A nanobody against RNA polymerase subunit omega

The surface this binder covers has two parts: a helical face carrying both nonpolar and charged side chains, and a loop stretch near the C-terminus with exposed backbone. The target is DNA-directed RNA polymerase subunit omega from Campylobacterota, and the binder is a 125-residue nanobody. All structures and binding effects here are computed, not measured, and may be mistaken.

Target sequence: MQRMEEIAFKALNRVNNDRYLLANILFARIDELSKGAKPLVNMDVKKHKLTDIAMTEVAEGKIALSQIDQL

Starting nanobody: QVQLVESGGGSVQAGGSLRLSCAASGRTISKYNMAWFRQAPGKERENVAVISSSGRSTYYAESVKGRFTISRDNAKNTVYLQMNSLKPEDTAVYYCAAVRASYYLVVAPEGYDYWGQGTQVTVSS

Co-folded model of the target and the binder:
Amino acid sequence: MQRMEEIAFKALNRVNNDRYLLANILFARIDELSKGAKPLVNMDVKKHKLTDIAMTEVAEGKIALSQIDQL
Amino acid sequence: QVQLVESGGGSVQAGGSLRLSCAASGRTISKYNMAWFRQAPGKERENVAVISSSGRSTYYAESVKGRFTISRDNAKNTVYLQMNSLKPEDTAVYYCAAVRASYYLVVAPEGYDYWGQGTQVTVSS
């Protein structure tokens, strides 16, 4: 099991170190998770913070690295 | 509900090209992100490409970057996958999938609500 620091680093690398893009993806995904969306990783919303779930989803490539924010 | 029907699959020699189509019905796809997935025998279904509802944002699996192009024509309610420089490793059943658009693109198959029946692509060496 990876530590959250390593997961956050991996997630940031997936967005080419664009912290603004990562933050926007995370906020949007956390909102959907809070409304009942299923996690795309094997993490239980009862046992994990939504921020950790969303970060892991980005780090594992379950959510695509969008280019729409740059256009 | 959205119904998706893939077409354009077939057999081709390595280095060749194919164009897949995904015709949608029941609802316009203008509010949907669309994706292509593929599944080879004995493997898990994997993402190939994703396109946003507006068509302005795309995502490609690393294994297909530069060779495959996803596109959409909302007026025809259709999504396409242009596959060039095909390799035997591209042999799989290809599926079209849809989910309501959001700020991000979903790569995981579990995040898609609507699926087509699939079309076979076979690439021989």

Numbering runs sequentially along each chain and follows no antibody scheme. At the start, the binder's CDR3 loop meets the target's helical face around A28 and R29 and hydrogen-bonds, backbone to backbone, with target K62 and A64. Its CDR2 loop lies by target A64, S66 and Q67. Each round alters the running best, which is at first the starting nanobody.

1. In CDR3, Y becomes L at position 103 and E becomes Y at position 110. Y103 rests against target N24, I25, A28 and D69, while E110 grazes target L40. Is the predicted effect beneficial, detrimental or neutral? Detrimental. The variant cannot be placed on the target with confidence, so it has no contacts to read and neither change can be singled out. Both are dropped.

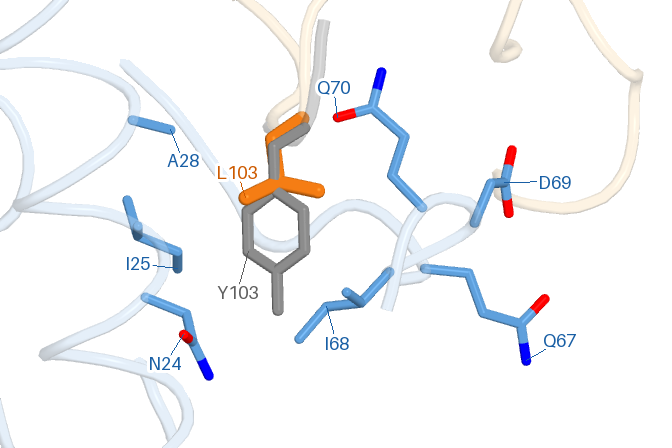
Y to L at position 103, with the old side chain gray, the new one orange and target residues, including N24, I25, A28 and D69, blue. Only one of the repeated predictions is pictured each time, with dashes for its possible hydrogen bonds; the description keeps to bonds found in a majority of the models.

2. G becomes N at position 111, a CDR3 site that only brushes target L40. Would you predict a stronger or weaker binder? Much weaker, and the change is discarded. No reliable bound arrangement emerges. Lost contact can hardly explain this, but glycine may permit a backbone turn or a tight fit that asparagine cannot match.

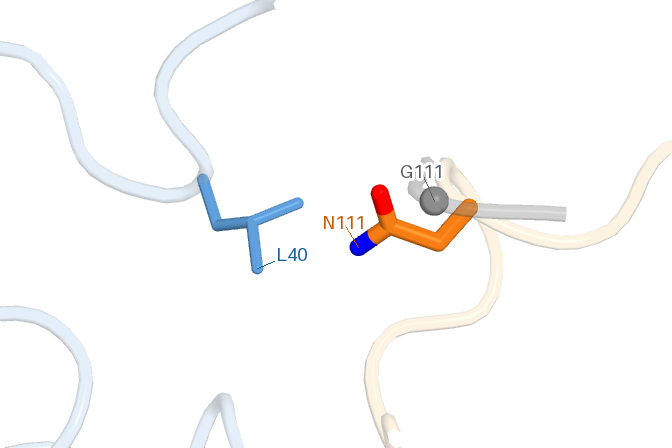
G to N at position 111, beside target L40.

3. S becomes G at position 57 in CDR2, and V becomes L at position 107 in CDR3. S57 hydrogen-bonds to target S66 and the backbone of Q67. V107 lies against target K62, I63 and A64 and shares a backbone bond with K62. Is the pair expected to enhance or reduce affinity? It is expected to enhance it, and both changes enter the running best. G57 gives up the serine's bonds and only skims the target, while L107 keeps the valine's contacts and also reaches target G61. The longer side chain may cover the loop better, or glycine may let CDR2 settle differently.

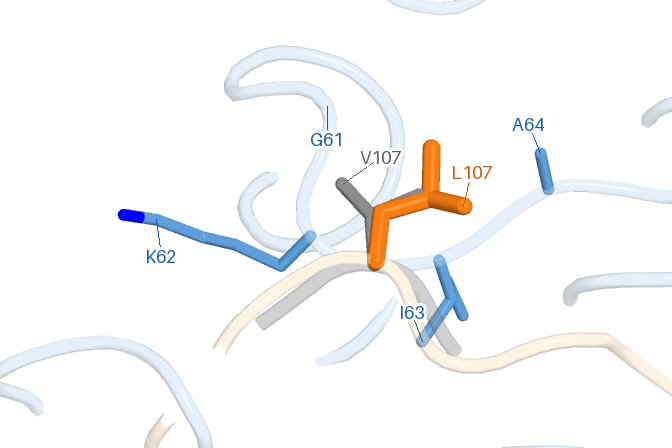
V to L at position 107, with target G61, K62, I63 and A64.

4. T becomes G at position 58 in CDR2, and L becomes G at position 105 in CDR3. T58 lightly touches target S66 and Q67. L105 leans on target S66 and bonds to A64 through the backbone. Which label fits the prediction: beneficial, detrimental or neutral? Strongly detrimental, so neither stays. G105 keeps the backbone bond but loses the S66 contact, and G58 makes only faint contact. Binder S52 gains contact with target D69, while binder L107 loses its packing against target K62. Removing two side chains probably leaves the loops looser and less well fitted.

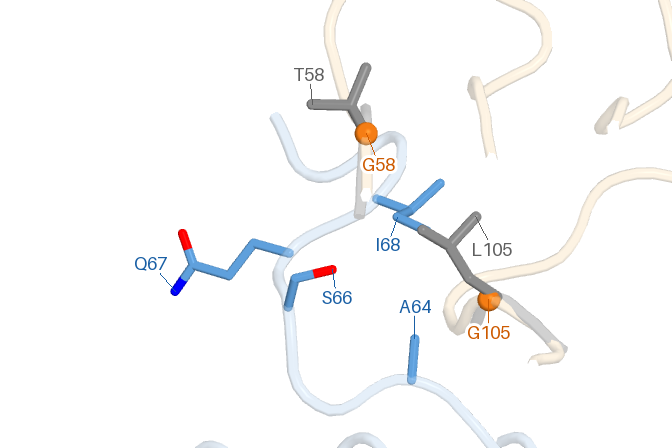
T to G at position 58 and L to G at position 105, near target A64, S66, Q67 and I68.

5. T becomes H at position 58, and Y becomes R at position 104 in CDR3. T58 sits at the edge of target S66 and Q67. Y104 spans target A28, R29, E32 and I63 and hydrogen-bonds to R29. Should the modelled binder come out stronger or weaker? Far weaker, with no dependable placement, and the pair is rejected. Arginine would replace a broad aromatic ring with a positive charge beside target R29. That is a plausible cause, though the histidine may also contribute.

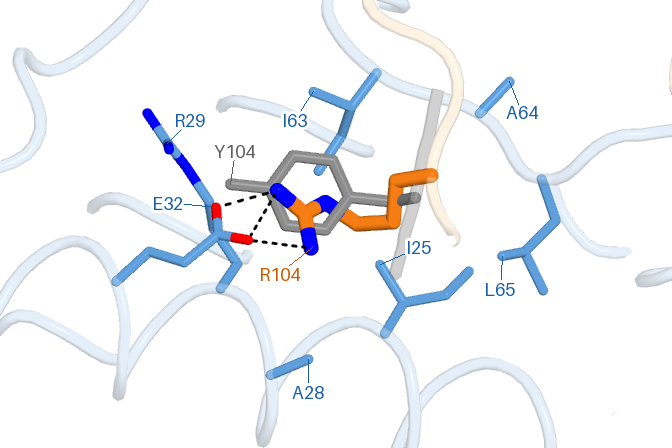
Y to R at position 104, among target I25, A28, R29, E32 and I63.

6. L becomes K at position 105, where leucine contacts target S66 and its backbone bonds to A64. Is this expected to raise or lower affinity? It is expected to lower it sharply, and leucine stays. The complex can no longer be modelled confidently. A flexible, charged side chain may be costly to shield from water against this uncharged part of the target loop.

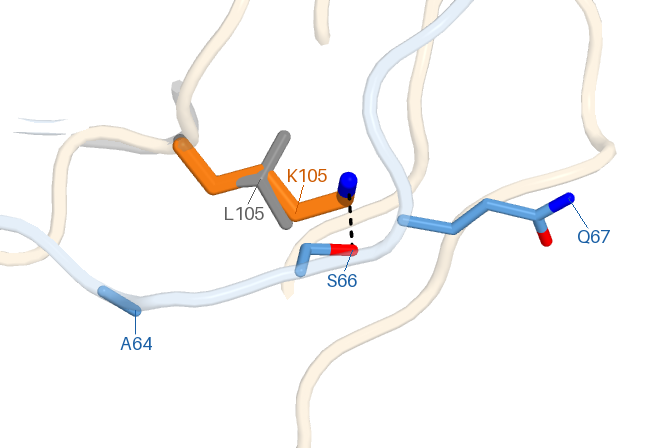
L to K at position 105, near target A64, S66 and Q67.

7. In CDR3, S becomes T at position 102 and Y becomes P at position 103. S102 has no steady target contact, and Y103 now rests only on target A28. Would you label the computed effect beneficial, detrimental or neutral? Beneficial, and both join the running best. T102 reaches target E32, and P103 keeps the A28 contact with a much smaller ring. Threonine's extra methyl group may add packing and proline may steady the loop, but their shares cannot be separated.

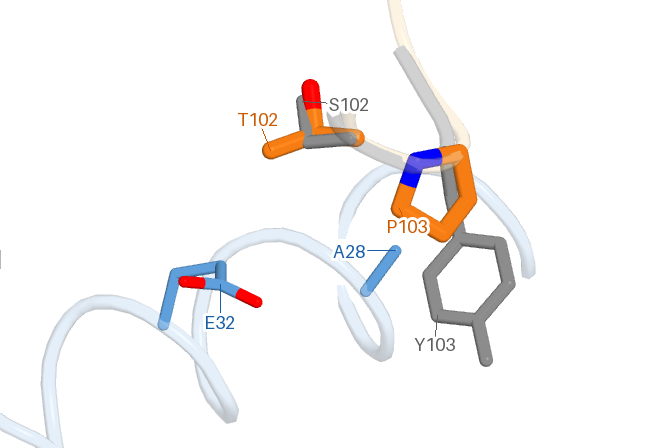
S to T at position 102 and Y to P at position 103, with target A28 and E32.

8. L becomes R at position 105, and L becomes V at position 107. L105 touches target S66, L107 covers target G61 through A64, and both make backbone bonds to that loop. Is the predicted binder stronger or weaker? Much weaker, so both leucines remain. The backbone bonds survive, but R105 lies against target A64 and I68, V107 falls short of G61, and the binder shifts. Binder Y60, in the framework, loses a backbone hydrogen bond to target Q67, and binder Y104 loses contact with target E32. As with lysine, a long positive side chain may suit position 105 poorly, though the valine clouds the comparison.

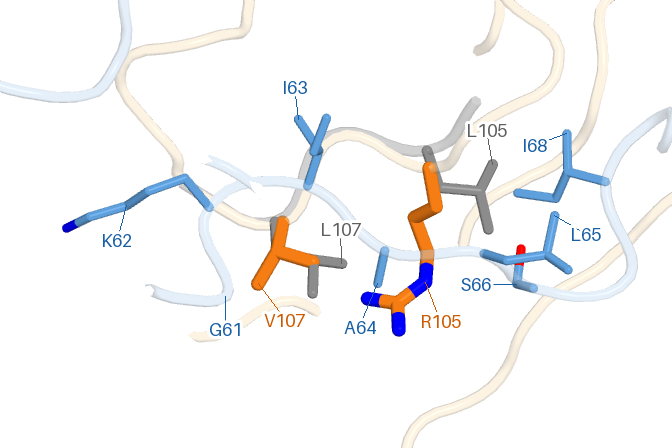
L to R at position 105 and L to V at position 107, along target G61 to S66 and I68.

9. L becomes H at position 105. The leucine has its backbone bond to target A64 and its side chain against S66. Is the change expected to be affinity-enhancing or affinity-reducing? Expected to be enhancing, and histidine enters the running best. H105 keeps the backbone bond, contacts both target L65 and S66, and adds a hydrogen bond to S66. The gain belongs to this change alone, probably because a compact ring with polar nitrogens can both pack and bond here.

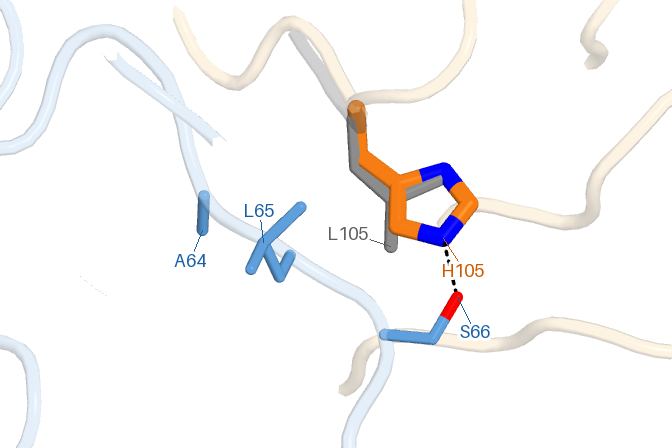
L to H at position 105, with target A64, L65 and S66.

10. Y becomes Q at position 59 in CDR2, and H becomes Y at position 105. Y59 lies over target A64 and Q67, while H105 touches target L65 and bonds to A64 and S66. Is the forecast beneficial, detrimental or neutral? Heavily detrimental, and neither is kept. Q59 scarcely reaches A64. Y105 holds the A64 bond and still touches S66, but loses the S66 bond and the L65 contact. Binder S52 gains a bond to target D69, yet binder T58 and Y60 lose their backbone bonds to target Q67. Either change could be loosening the hold on the loop.

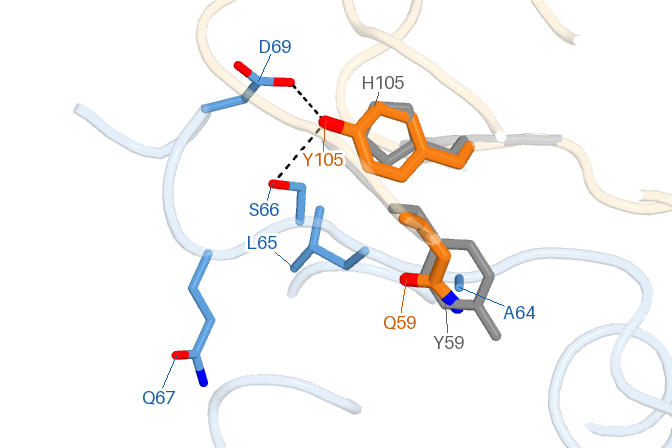
Y to Q at position 59 and H to Y at position 105, near target A64 to Q67 and D69.

11. G becomes S at position 57 and L becomes V at position 107, restoring the starting residues. G57 grazes target S66, and L107 lies along target K62, I63 and A64. Would you expect stronger or weaker binding? Far weaker binding is expected, so the running best stands. S57 does not recover its hydrogen bonds, and V107 keeps its backbone bond to K62 but packs only against I63. Reduced coverage by valine is a plausible reason, although the two positions again change together.

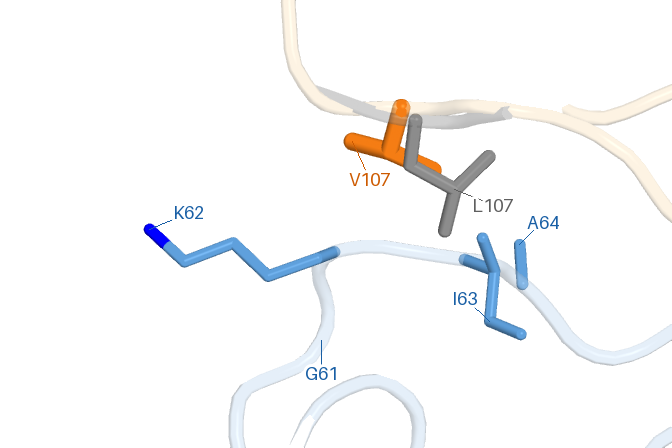
L to V at position 107, beside target G61, K62, I63 and A64.

12. G becomes S at position 57, and H becomes L at position 105. G57 just reaches target S66, whereas H105 bonds to it and touches L65. Is predicted affinity enhanced or reduced? Greatly reduced, and both are set aside. S57 now bonds to target S66 and the Q67 backbone, but L105 lacks histidine's S66 bond and L65 contact. Binder T58 and Y60 lose their bonds to target Q67, and binder Y59 leaves target A64. Round 9 suggests that losing histidine explains part of the drop, and serine may also compete with its neighbors for Q67.

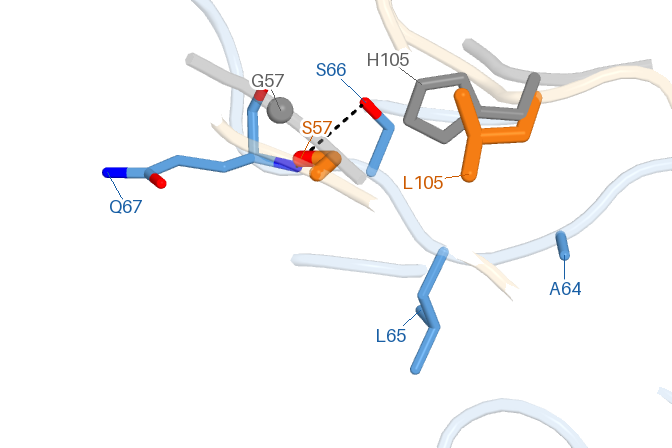
G to S at position 57 and H to L at position 105, with target A64, L65, S66 and Q67.

13. P becomes I at position 103, where proline sits against target A28. Which is predicted: a beneficial, detrimental or neutral effect? A severely detrimental one, so proline stays. I103 touches target N24 as well as A28, but binder Y104 loses contact with target E32. Proline's value may lie in shaping the backbone and positioning the neighboring tyrosine, which a wider reach does not replace.

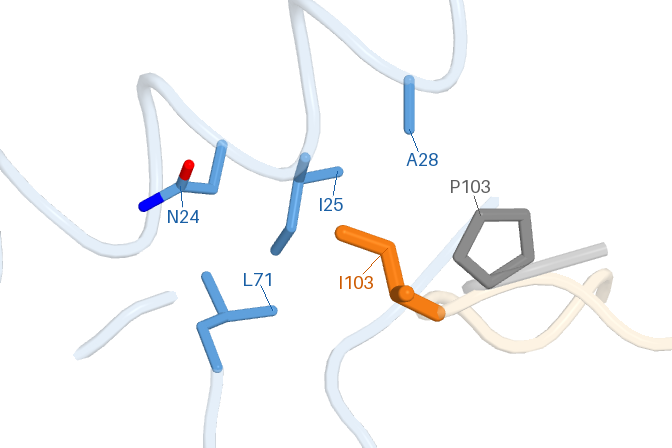
P to I at position 103, near target N24, I25 and A28.

14. T becomes A at position 58, and L becomes T at position 107. T58 shares a backbone bond with target Q67, and L107 covers target K62 through A64. Does the model give a stronger or weaker binder? A much weaker one, and neither change survives. A58 makes a backbone bond to target S66 instead. T107 keeps its backbone bond and adds hydrogen bonds to the backbone of target G61 and K62, but loses leucine's packing. Binder Y104 also parts from target I25 and E32. The new polar bonds apparently cannot make up for these losses.

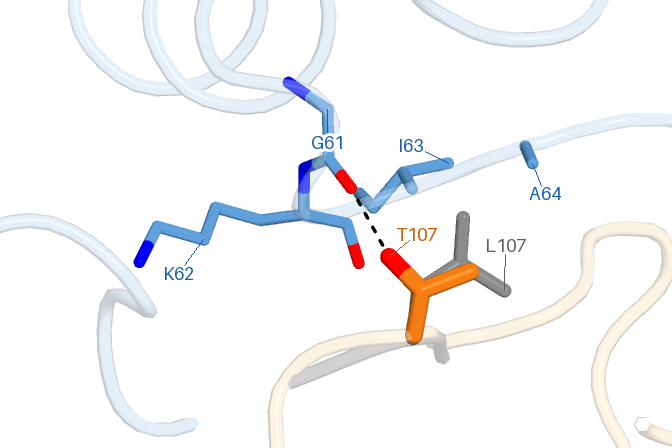
L to T at position 107, with target G61, K62, I63 and A64.

15. Y becomes M at position 59, and L becomes F at position 107. Y59 contacts target A64 and Q67, and L107 contacts target K62, I63 and A64. Should computed affinity rise or fall? It falls steeply, and the pair is dropped. F107 matches leucine's contacts, while M59 keeps only A64. Binder T58 and Y60 lose their bonds to target Q67, and binder A108 loses its backbone bond to target K62. The bulkier ring may displace its neighbor, or methionine may support CDR2 less well.

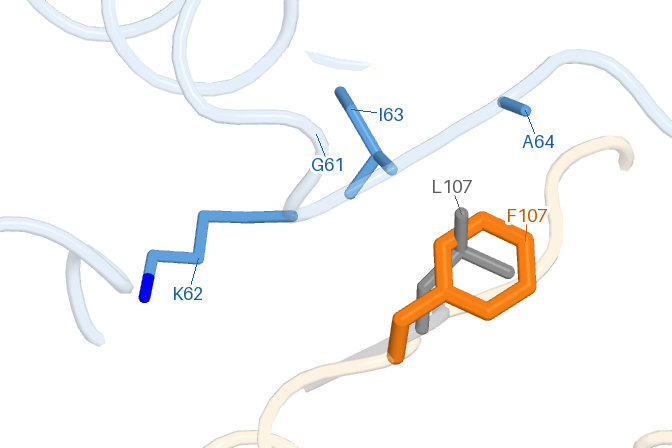
L to F at position 107, against target K62, I63 and A64.

16. G becomes N at position 57, and L becomes Y at position 107. G57 skims target S66, and L107 lines target K62 through A64. Would you call the predicted effect beneficial, detrimental or neutral? Strongly detrimental, so neither is adopted. No trustworthy bound structure results, leaving no contacts to explain the drop. Both changes add bulk, and either might crowd the target loop.

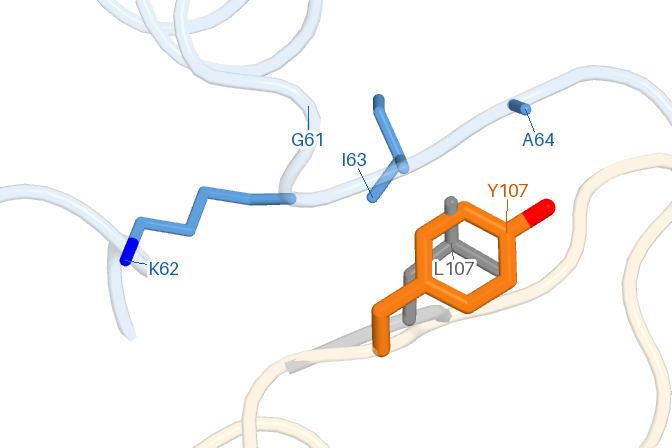
L to Y at position 107, near target G61, K62, I63 and A64.

17. E becomes Q at position 110, which lightly brushes target L40. Is the predicted binder stronger or weaker? Neither; it is comparable to before, and the running best keeps glutamate. Q110 makes the same faint contact, suggesting that the charge matters little at this edge of the interface.

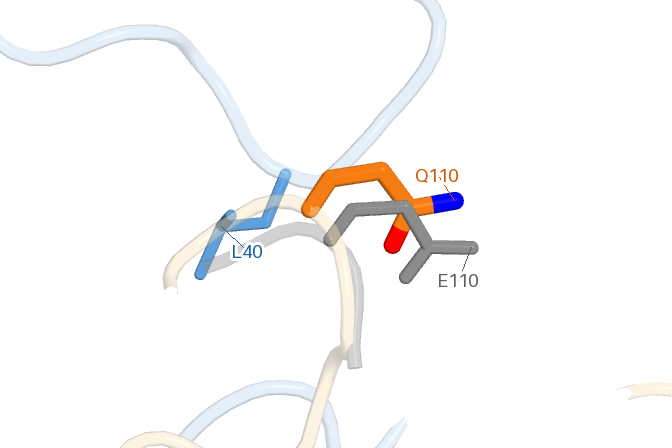
E to Q at position 110, beside target L40.

The best design overall comes from round 9. It carries S to G at position 57, S to T at position 102, Y to P at position 103, L to H at position 105 and V to L at position 107. It is predicted to bind far better than the starting nanobody, and its interface is modelled with confidence.

Final nanobody: QVQLVESGGGSVQAGGSLRLSCAASGRTISKYNMAWFRQAPGKERENVAVISSSGRGTYYAESVKGRFTISRDNAKNTVYLQMNSLKPEDTAVYYCAAVRATPYHVLAPEGYDYWGQGTQVTVSS

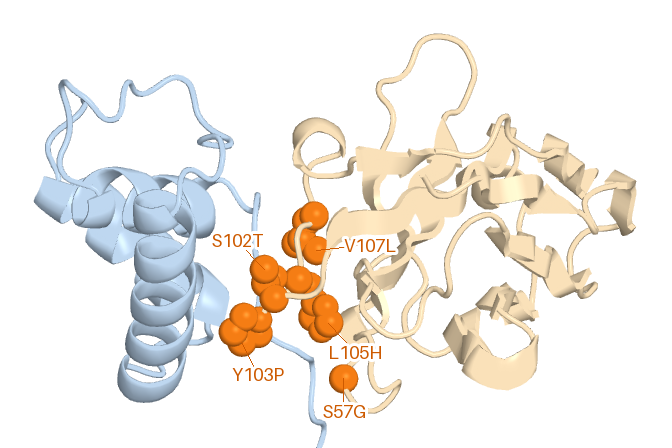
The whole final complex, with the target pale blue, the binder pale orange and the side chains that differ from the start as orange spheres.

On the target's helical face, the predictions favor a broad aromatic side chain that can also hydrogen-bond: binder Y104 covers target I25, A28, R29 and E32, bridges to I63 and bonds to R29. Beside it they favor proline at binder position 103, against target A28, and threonine at 102, against target E32.

Along the target loop, they favor a run of backbone hydrogen bonds, from binder L107 and A108 to target K62, binder H105 to target A64, and binder T58 and Y60 to target Q67. Position 105 does best with histidine's compact polar ring at target S66, and position 107 with leucine's medium-sized nonpolar chain. The favored design also has tyrosine at 59, over target A64 and Q67, and glycine at 57 and 111.

The clearest things to avoid, each predicted to be costly on its own, are lysine at binder position 105, isoleucine at 103 and asparagine at 111. Arginine at 104 or 105, and smaller or aromatic residues at 107, also fare badly, though only in paired changes. Throughout, the predictions tend to disfavor a new contact that comes at the expense of the backbone bonds or the fit of binder Y104.